# Supplementary note: residue replacements in a nanobody against an AsnC-like helix-turn-helix protein

The target was an AsnC-like helix-turn-helix protein from Defluviimonas, a family of DNA-binding regulators. Its sequence, possibly one domain of the full protein, was: MRCVFVQFRCHPGQTYGVADAIYDREVVSELYSTSGEYDLMAKVYVPEDADVGHWLNEKLFDIPGISRTLTTMTFRAF

The binder was a nanobody of 122 residues, numbered here sequentially rather than by an antibody scheme. Its starting sequence was: QVQLQESGGGLVQPGGSLTLSCAASGYDFGHNTMGWFRQAPGKENEGVAAISFFGSIITYADSVKGRFTISRDNAKDTVYLRMNSLKPEDTAIYYCASGLRASRLGSIPSYWGQGTQVTVSS

The site lay mainly on target helices, at Y16, G17, A19, D20, A21, Y23 and D24, and continued through loop residue E26 to strand residues E30, L31, Y32, S33 and L40. It was notably acidic, with D20, D24, E26 and E30 interspersed among aromatic and aliphatic residues.

In the starting design, the second binding loop (CDR2) gathered around the target's D20. S52 and S56 hydrogen-bonded to it, the backbones of F53, F54, G55 and S56 did likewise, and F54 also lay against Y16 and A19. In CDR1, H31 contacted the target's Y23 and L31. In CDR3, R101, A102 and S103 engaged D24, and R101 also touched E26.

Structures and outcomes alike were computed: the verdicts below reflect predicted interface quality, not measured affinity. Each trial altered the working design, meaning the best design found up to that point.

## Trial 1: F53→W and I57→P

The F53→W, I57→P variant was predicted to bind the target far worse, and the working design stayed as it was. Both positions are in CDR2. F53 had offered a backbone hydrogen bond to the target's D20, while I57 rested against D20 and D24. The model could not place either new residue with confidence, so their contacts are unknown. Proline's rigidity may have disturbed the loop, though the pair was not separated.

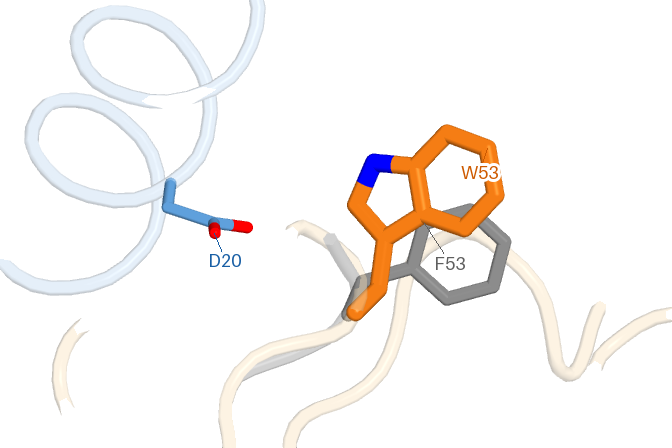
F53→W, with the new side chain in orange, the old one in gray and the target's D20 in blue, the variant being laid onto the earlier design's pose. Throughout, dashed lines are the polar contacts of just the one model drawn; the text counts only contacts that most of the models share.

## Trial 2: S52→Q and F54→L

Together, S52→Q and F54→L seemed to diminish predicted affinity by a large margin, and neither was kept. S52 had made a hydrogen bond to the target's D20. F54 had covered Y16, A19 and D20, with its backbone also bonded to D20. No reliable placement emerged for the replacements. Leucine is still hydrophobic but lacks phenylalanine's flat ring, which may matter beside target Y16.

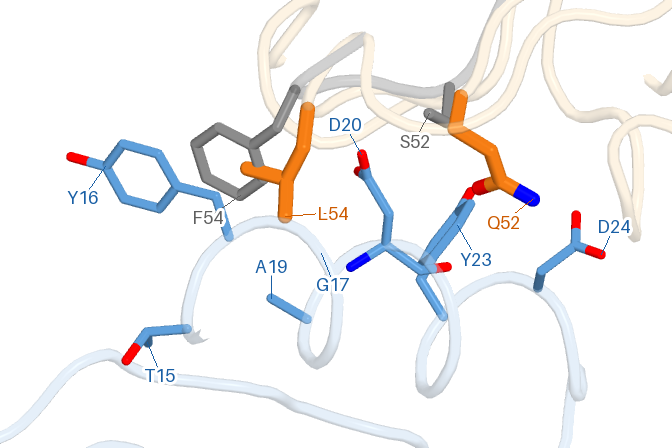
S52→Q and F54→L near the target's Y16, A19 and D20, laid onto the earlier design's pose.

## Trial 3: F54→H and S56→K

Predicted affinity for the target after F54→H and S56→K was greatly reduced, so the working design was unchanged. F54 had supplied the hydrophobic contact with target Y16 and A19, and S56 had bonded to D20 through both side chain and backbone. The new contacts could not be modelled confidently. Histidine keeps a ring but is more polar, a plausible handicap here. Lysine's positive charge, in principle attractive to D20, did not rescue the pair.

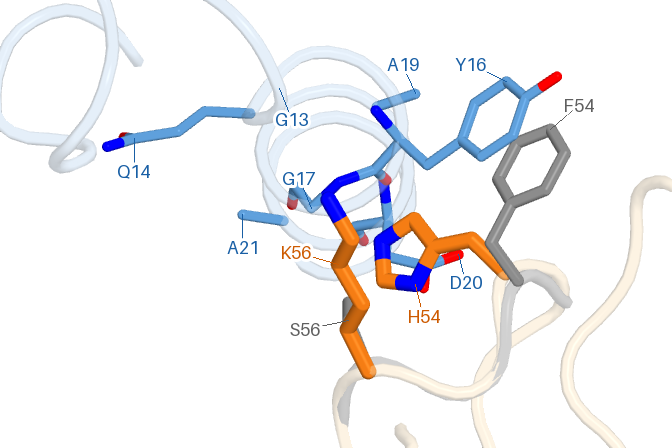
F54→H and S56→K near the target's Y16, A19 and D20, laid onto the earlier design's pose.

## Trial 4: F53→L and S103→Q

Against the target, the F53→L, S103→Q variant was predicted to perform worse than the working design, which was therefore retained. F53, in CDR2, had reached the target's D20 through its backbone. S103, in CDR3, had hydrogen-bonded to D24. Neither replacement settled into a trustworthy position. Glutamine is polar like serine but considerably longer, and may not have fitted the same space beside D24.

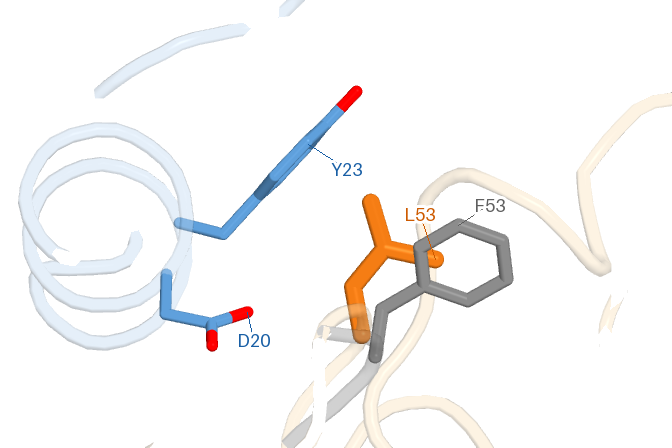
F53→L, with the target's D20 and Y23.

## Trial 5: H31→I, T33→A, R101→A and I108→T

The mutant carrying H31→I, T33→A, R101→A and I108→T was expected to bind the target more avidly than the working design, and it became the new one. In CDR1, H31 gave up its hydrogen bonds to target Y23 and L31, and I31 packed on L31 instead. A33 now rested on Y23, which T33 had only grazed. In CDR3, A101 lost the bond R101 had made to the backbone of D24 but still touched E26. Residue 108 had no steady target contact before or after. Elsewhere, the binder's R104 formed a salt bridge with the target's E26, a pairing of opposite charges that may have helped. Four changes came together, so none can be credited alone.

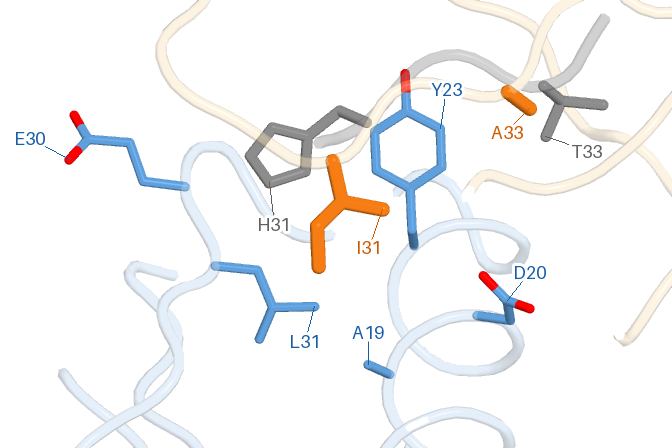
H31→I and T33→A, with target residues including Y23, E30 and L31.

## Trial 6: F29→L, I31→N, S52→Y and G55→H

The variant with F29→L, I31→N, S52→Y and G55→H was predicted to bind the target far worse and was set aside. F29 had only brushed the target's Y32, but I31 had packed on L31, S52 had hydrogen-bonded to D20, and G55 had reached D20 through its backbone. The replacements had no dependable modelled pose. Asparagine is polar where isoleucine had met a hydrophobic leucine, one possible contributor among four.

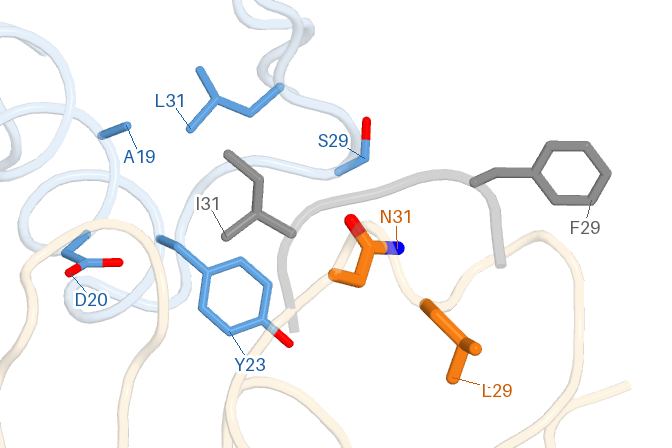
F29→L and I31→N, with target residues including Y23 and L31, laid onto the earlier design's pose.

## Trial 7: A102→Y and S103→N

A102→Y with S103→N seemed to diminish predicted affinity strongly, and the working design stood. These CDR3 neighbors both served the target's D24: A102 through its backbone, S103 through backbone and side chain. What the new residues touched could not be determined. Tyrosine is much larger than alanine, and crowding beside D24 is a reasonable suspicion.

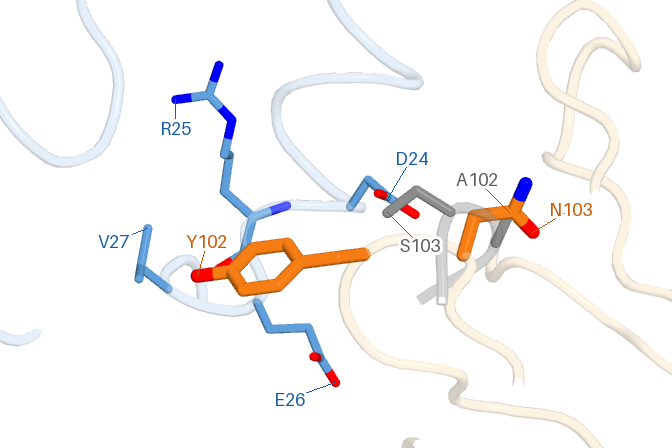
A102→Y and S103→N, with the target's D24, R25, E26 and V27, laid onto the earlier design's pose.

## Trial 8: N32→S and A101→R

Predicted affinity for the target after N32→S and A101→R was much reduced, and neither change was carried forward. N32, in CDR1, had hydrogen-bonded to the target's Y23, and A101 had packed on E26. The second replacement restored the arginine of the starting design, now in a different setting. The modelled pose was too uncertain to show whether it regained its old bond to D24. With R104 already paired with E26, a second bulky, positively charged side chain may have been poorly accommodated.

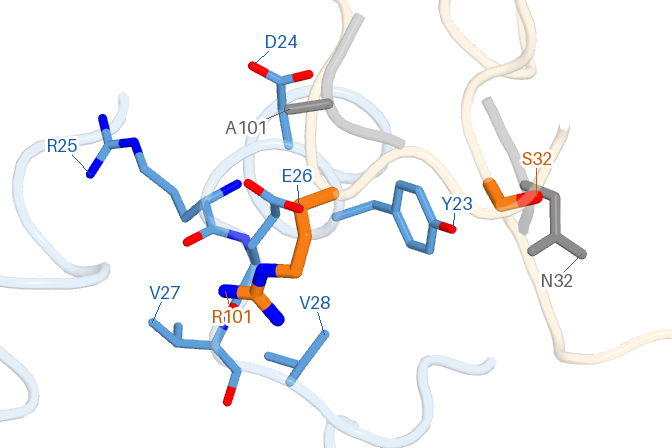
N32→S and A101→R, with target residues including Y23, D24 and E26, laid onto the earlier design's pose.

## Trial 9: A33→P and S103→R

Against the target, the A33→P, S103→R variant was predicted to perform far worse than the working design, which remained in place. A33 had packed on the target's Y23, and S103 had held D24 with two kinds of hydrogen bond. The replacements could not be positioned with confidence. Arginine's charge is opposite to that of D24, yet its length may not have suited a spot occupied by a small serine.

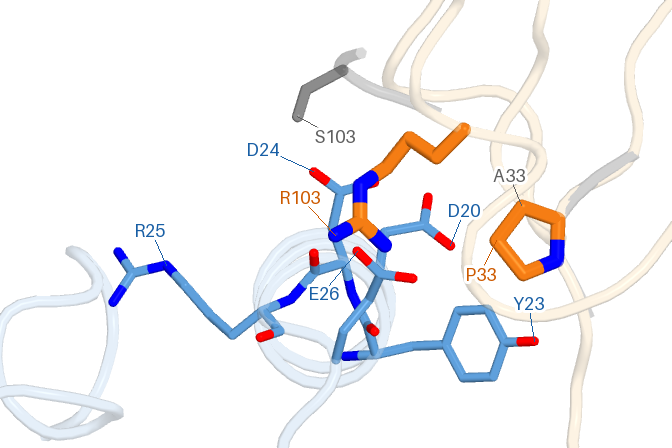
A33→P and S103→R, with target residues including Y23, D24 and E26, laid onto the earlier design's pose.

## Trial 10: I31→Y, S52→Y, F53→R and I57→F

The mutant with I31→Y, S52→Y, F53→R and I57→F was expected to bind the target far less avidly than the working design, and was not adopted. I31 had packed on the target's L31, and I57 on D20 and D24. S52 and F53 had both hydrogen-bonded to D20, the latter through its backbone. No firm pose was available for the new residues. All four are larger than those they replaced, so crowding is a likely but unproven explanation.

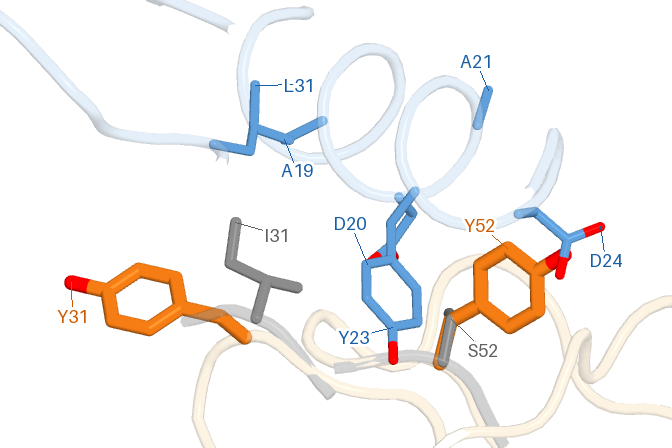
I31→Y and S52→Y, with target residues including D20, Y23 and L31, laid onto the earlier design's pose.

## Trial 11: S56→F and A101→K

The S56→F, A101→K variant was predicted to bind the target far worse, so the working design was kept. Here the new contacts could be read. F56 packed on the target's Y16, G17 and D20 and kept its backbone bond to D20, but the side-chain hydrogen bond of S56 was gone. K101 only grazed Y23 and E26. I57 gained contact with A21, and A102 with D24 and E26, but A102 lost its backbone bond to D24, I31 its packing on L31, and A33 its packing on Y23. Added hydrophobic surface apparently did not repay the lost polar and CDR1 contacts.

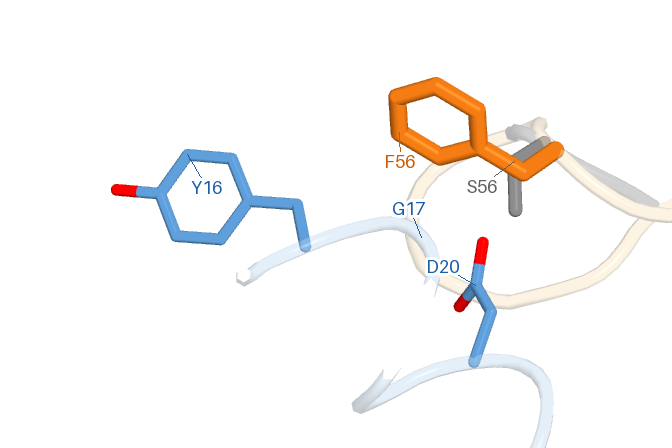
S56→F, with the target's Y16, G17 and D20.

## Trial 12: F29→S, F54→A, G99→R and S103→T

Together, F29→S, F54→A, G99→R and S103→T seemed to diminish predicted affinity severely, and all four were dropped. F54 had covered the target's Y16, A19 and D20, and S103 had bonded to D24. F29 and G99 had made only glancing contact with Y32 and Y23 respectively. The replacements' positions were unresolved. Alanine is too small to cover what phenylalanine had covered, which may explain part of the loss.

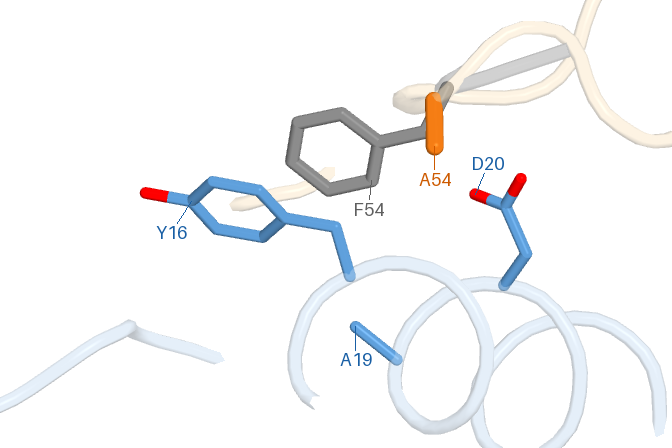
F54→A, with the target's Y16, A19 and D20.

## Trial 13: F54→L and S56→Y

Predicted affinity for the target after F54→L and S56→Y was greatly reduced, leaving the working design unchanged. Both CDR2 residues had contacted the target's D20, and F54 had also packed on Y16 and A19. Neither new side chain had a confident placement. Tyrosine retains a hydroxyl group, as serine does, but is far bulkier, so polarity alone may not have been enough at position 56.

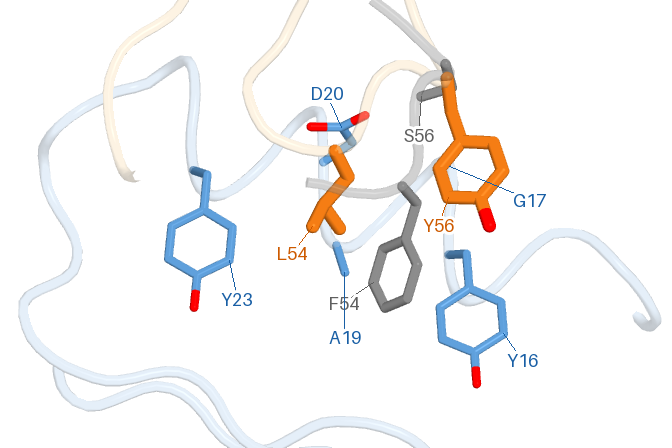
F54→L and S56→Y, with target residues including Y16, A19 and D20.

## Trial 14: G30→K and A33→T

Against the target, the G30→K, A33→T variant was predicted to perform better than the working design, and it took over that role. Both changes were in CDR1. Residue 30 had no steady target contact before or after, while T33 packed on the target's Y23 just as A33 had. The second change restored the starting residue. The listed contacts do not explain the gain, although lysine did place a positive charge near an acidic stretch of the target.

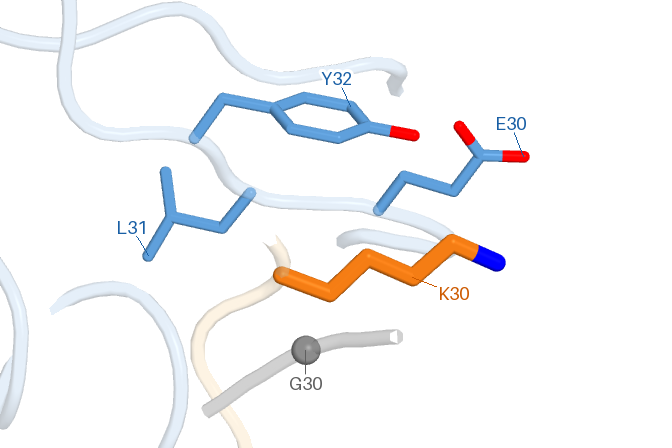
G30→K, with the target's E30, L31 and Y32.

## Trial 15: F29→Y and G55→N

The F29→Y, G55→N mutant was expected to bind the target just as the working design did, and the latter was retained. Residue 29 made only slight contact in either form, shifting from the target's L31 to Y32. N55 preserved the backbone hydrogen bond to D20. The binder's K30 gained a salt bridge with the target's E30, yet no overall advantage was predicted, and the contacts do not show what offset it.

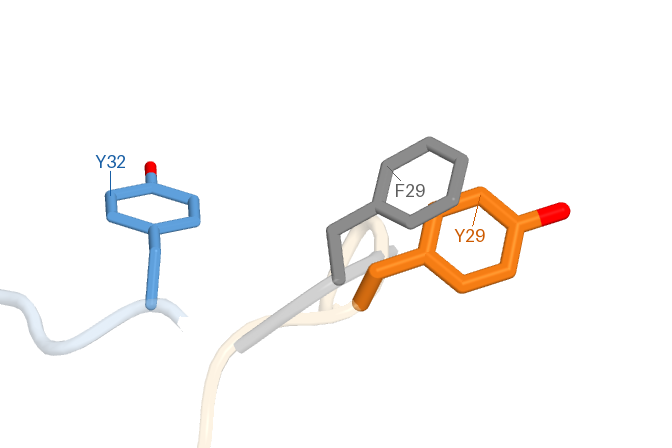
F29→Y, with the target's Y32.

## Trial 16: F29→S and N32→Y

The F29→S, N32→Y variant was predicted to bind the target better, and it became the working design. S29 still only skimmed the target, at L31 and Y32. Y32 touched Y23 more lightly than N32 had. The gains appeared elsewhere: I31 packed on the target's S33, and S107 hydrogen-bonded to E26. These may have outweighed the weaker contact at Y23, but the two replacements were not separated. F29→S had also appeared in Trial 12, in very different company.

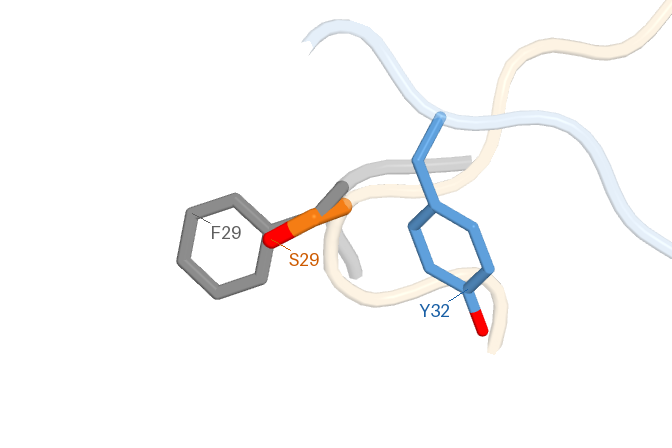
F29→S, with the target's Y32.

## Trial 17: A101→F and R104→G

Together, A101→F and R104→G seemed to diminish predicted affinity by a wide margin, and the working design was left intact. F101 merely grazed the target's D24 and E26, on which A101 had packed. G104, having no side chain, could not maintain the salt bridge with E26. In CDR1, I31 lost its packing on Y32 and S33, and T33 its packing on Y23. Losing the charge pair at E26 probably contributed, but the share due to each change is unknown.

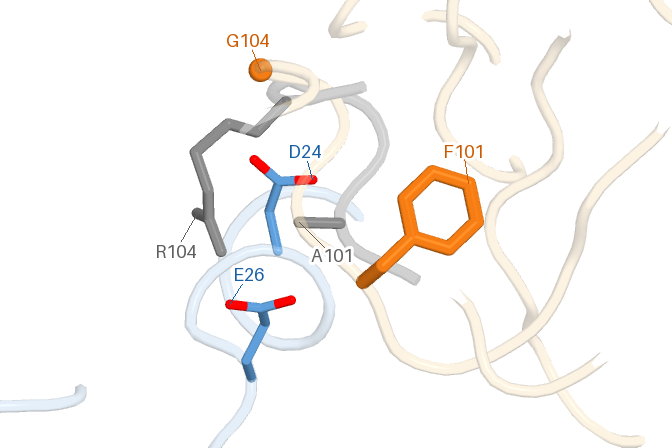
A101→F and R104→G, with the target's D24 and E26.

## The final design

The best design was the one adopted in Trial 16, predicted to bind far better than the start. It differed from the starting sequence by F29→S, G30→K, H31→I, N32→Y, R101→A and I108→T, and its modelled interface was confident. Its sequence was: QVQLQESGGGLVQPGGSLTLSCAASGYDSKIYTMGWFRQAPGKENEGVAAISFFGSIITYADSVKGRFTISRDNAKDTVYLRMNSLKPEDTAIYYCASGLAASRLGSTPSYWGQGTQVTVSS

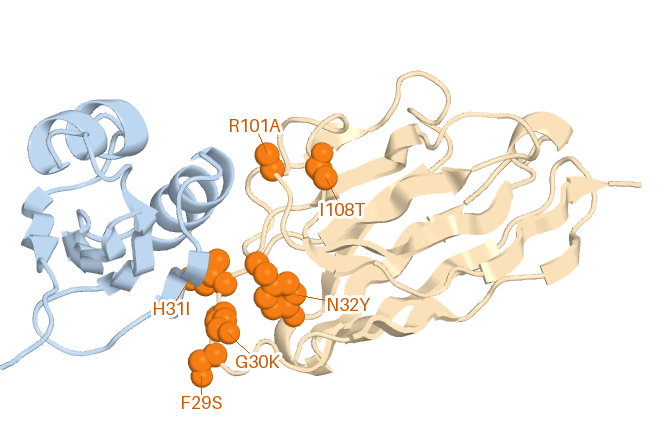
The whole final complex, with the target in pale blue, the binder in pale orange and the side chains that differ from the start as orange spheres.

## What this target favors in a binder

The predictions favor a CDR2 that surrounds the target's D20. Small, polar serines at 52 and 56 supply hydrogen bonds, and every larger replacement tried there belonged to a losing combination. F54 covers Y16, A19 and D20; leucine, histidine and alanine all accompanied large losses, which favors keeping a large, hydrophobic aromatic side chain. F53 and G55 contribute through their backbones. No change at 53 succeeded, whereas asparagine at 55 appeared tolerable. I57 is best kept, though proline and phenylalanine were tested only alongside other changes.

In CDR1, isoleucine at 31 suits the hydrophobic contact with the target's L31, and threonine at 33 packs on Y23. K30 forms a salt bridge with E30 in the final model. Position 29 seems permissive, since serine occurred in both a losing and a winning combination.

In CDR3, the predictions favor a small residue at 101, alanine at 102 and serine at 103, which together engage D24 and E26. R104 supplies a positive charge for E26, and S107 adds a hydrogen bond.

The main things to avoid are bulk in the tight spots around D20 and D24, and the assumption that any positive charge will help an acidic site. Lysine at 56 or 101 and arginine at 53, 101 or 103 all appeared in losing variants, while K30 and R104 found acidic partners. Most replacements were tested in groups, so these remain preferences to test one at a time, not established rules.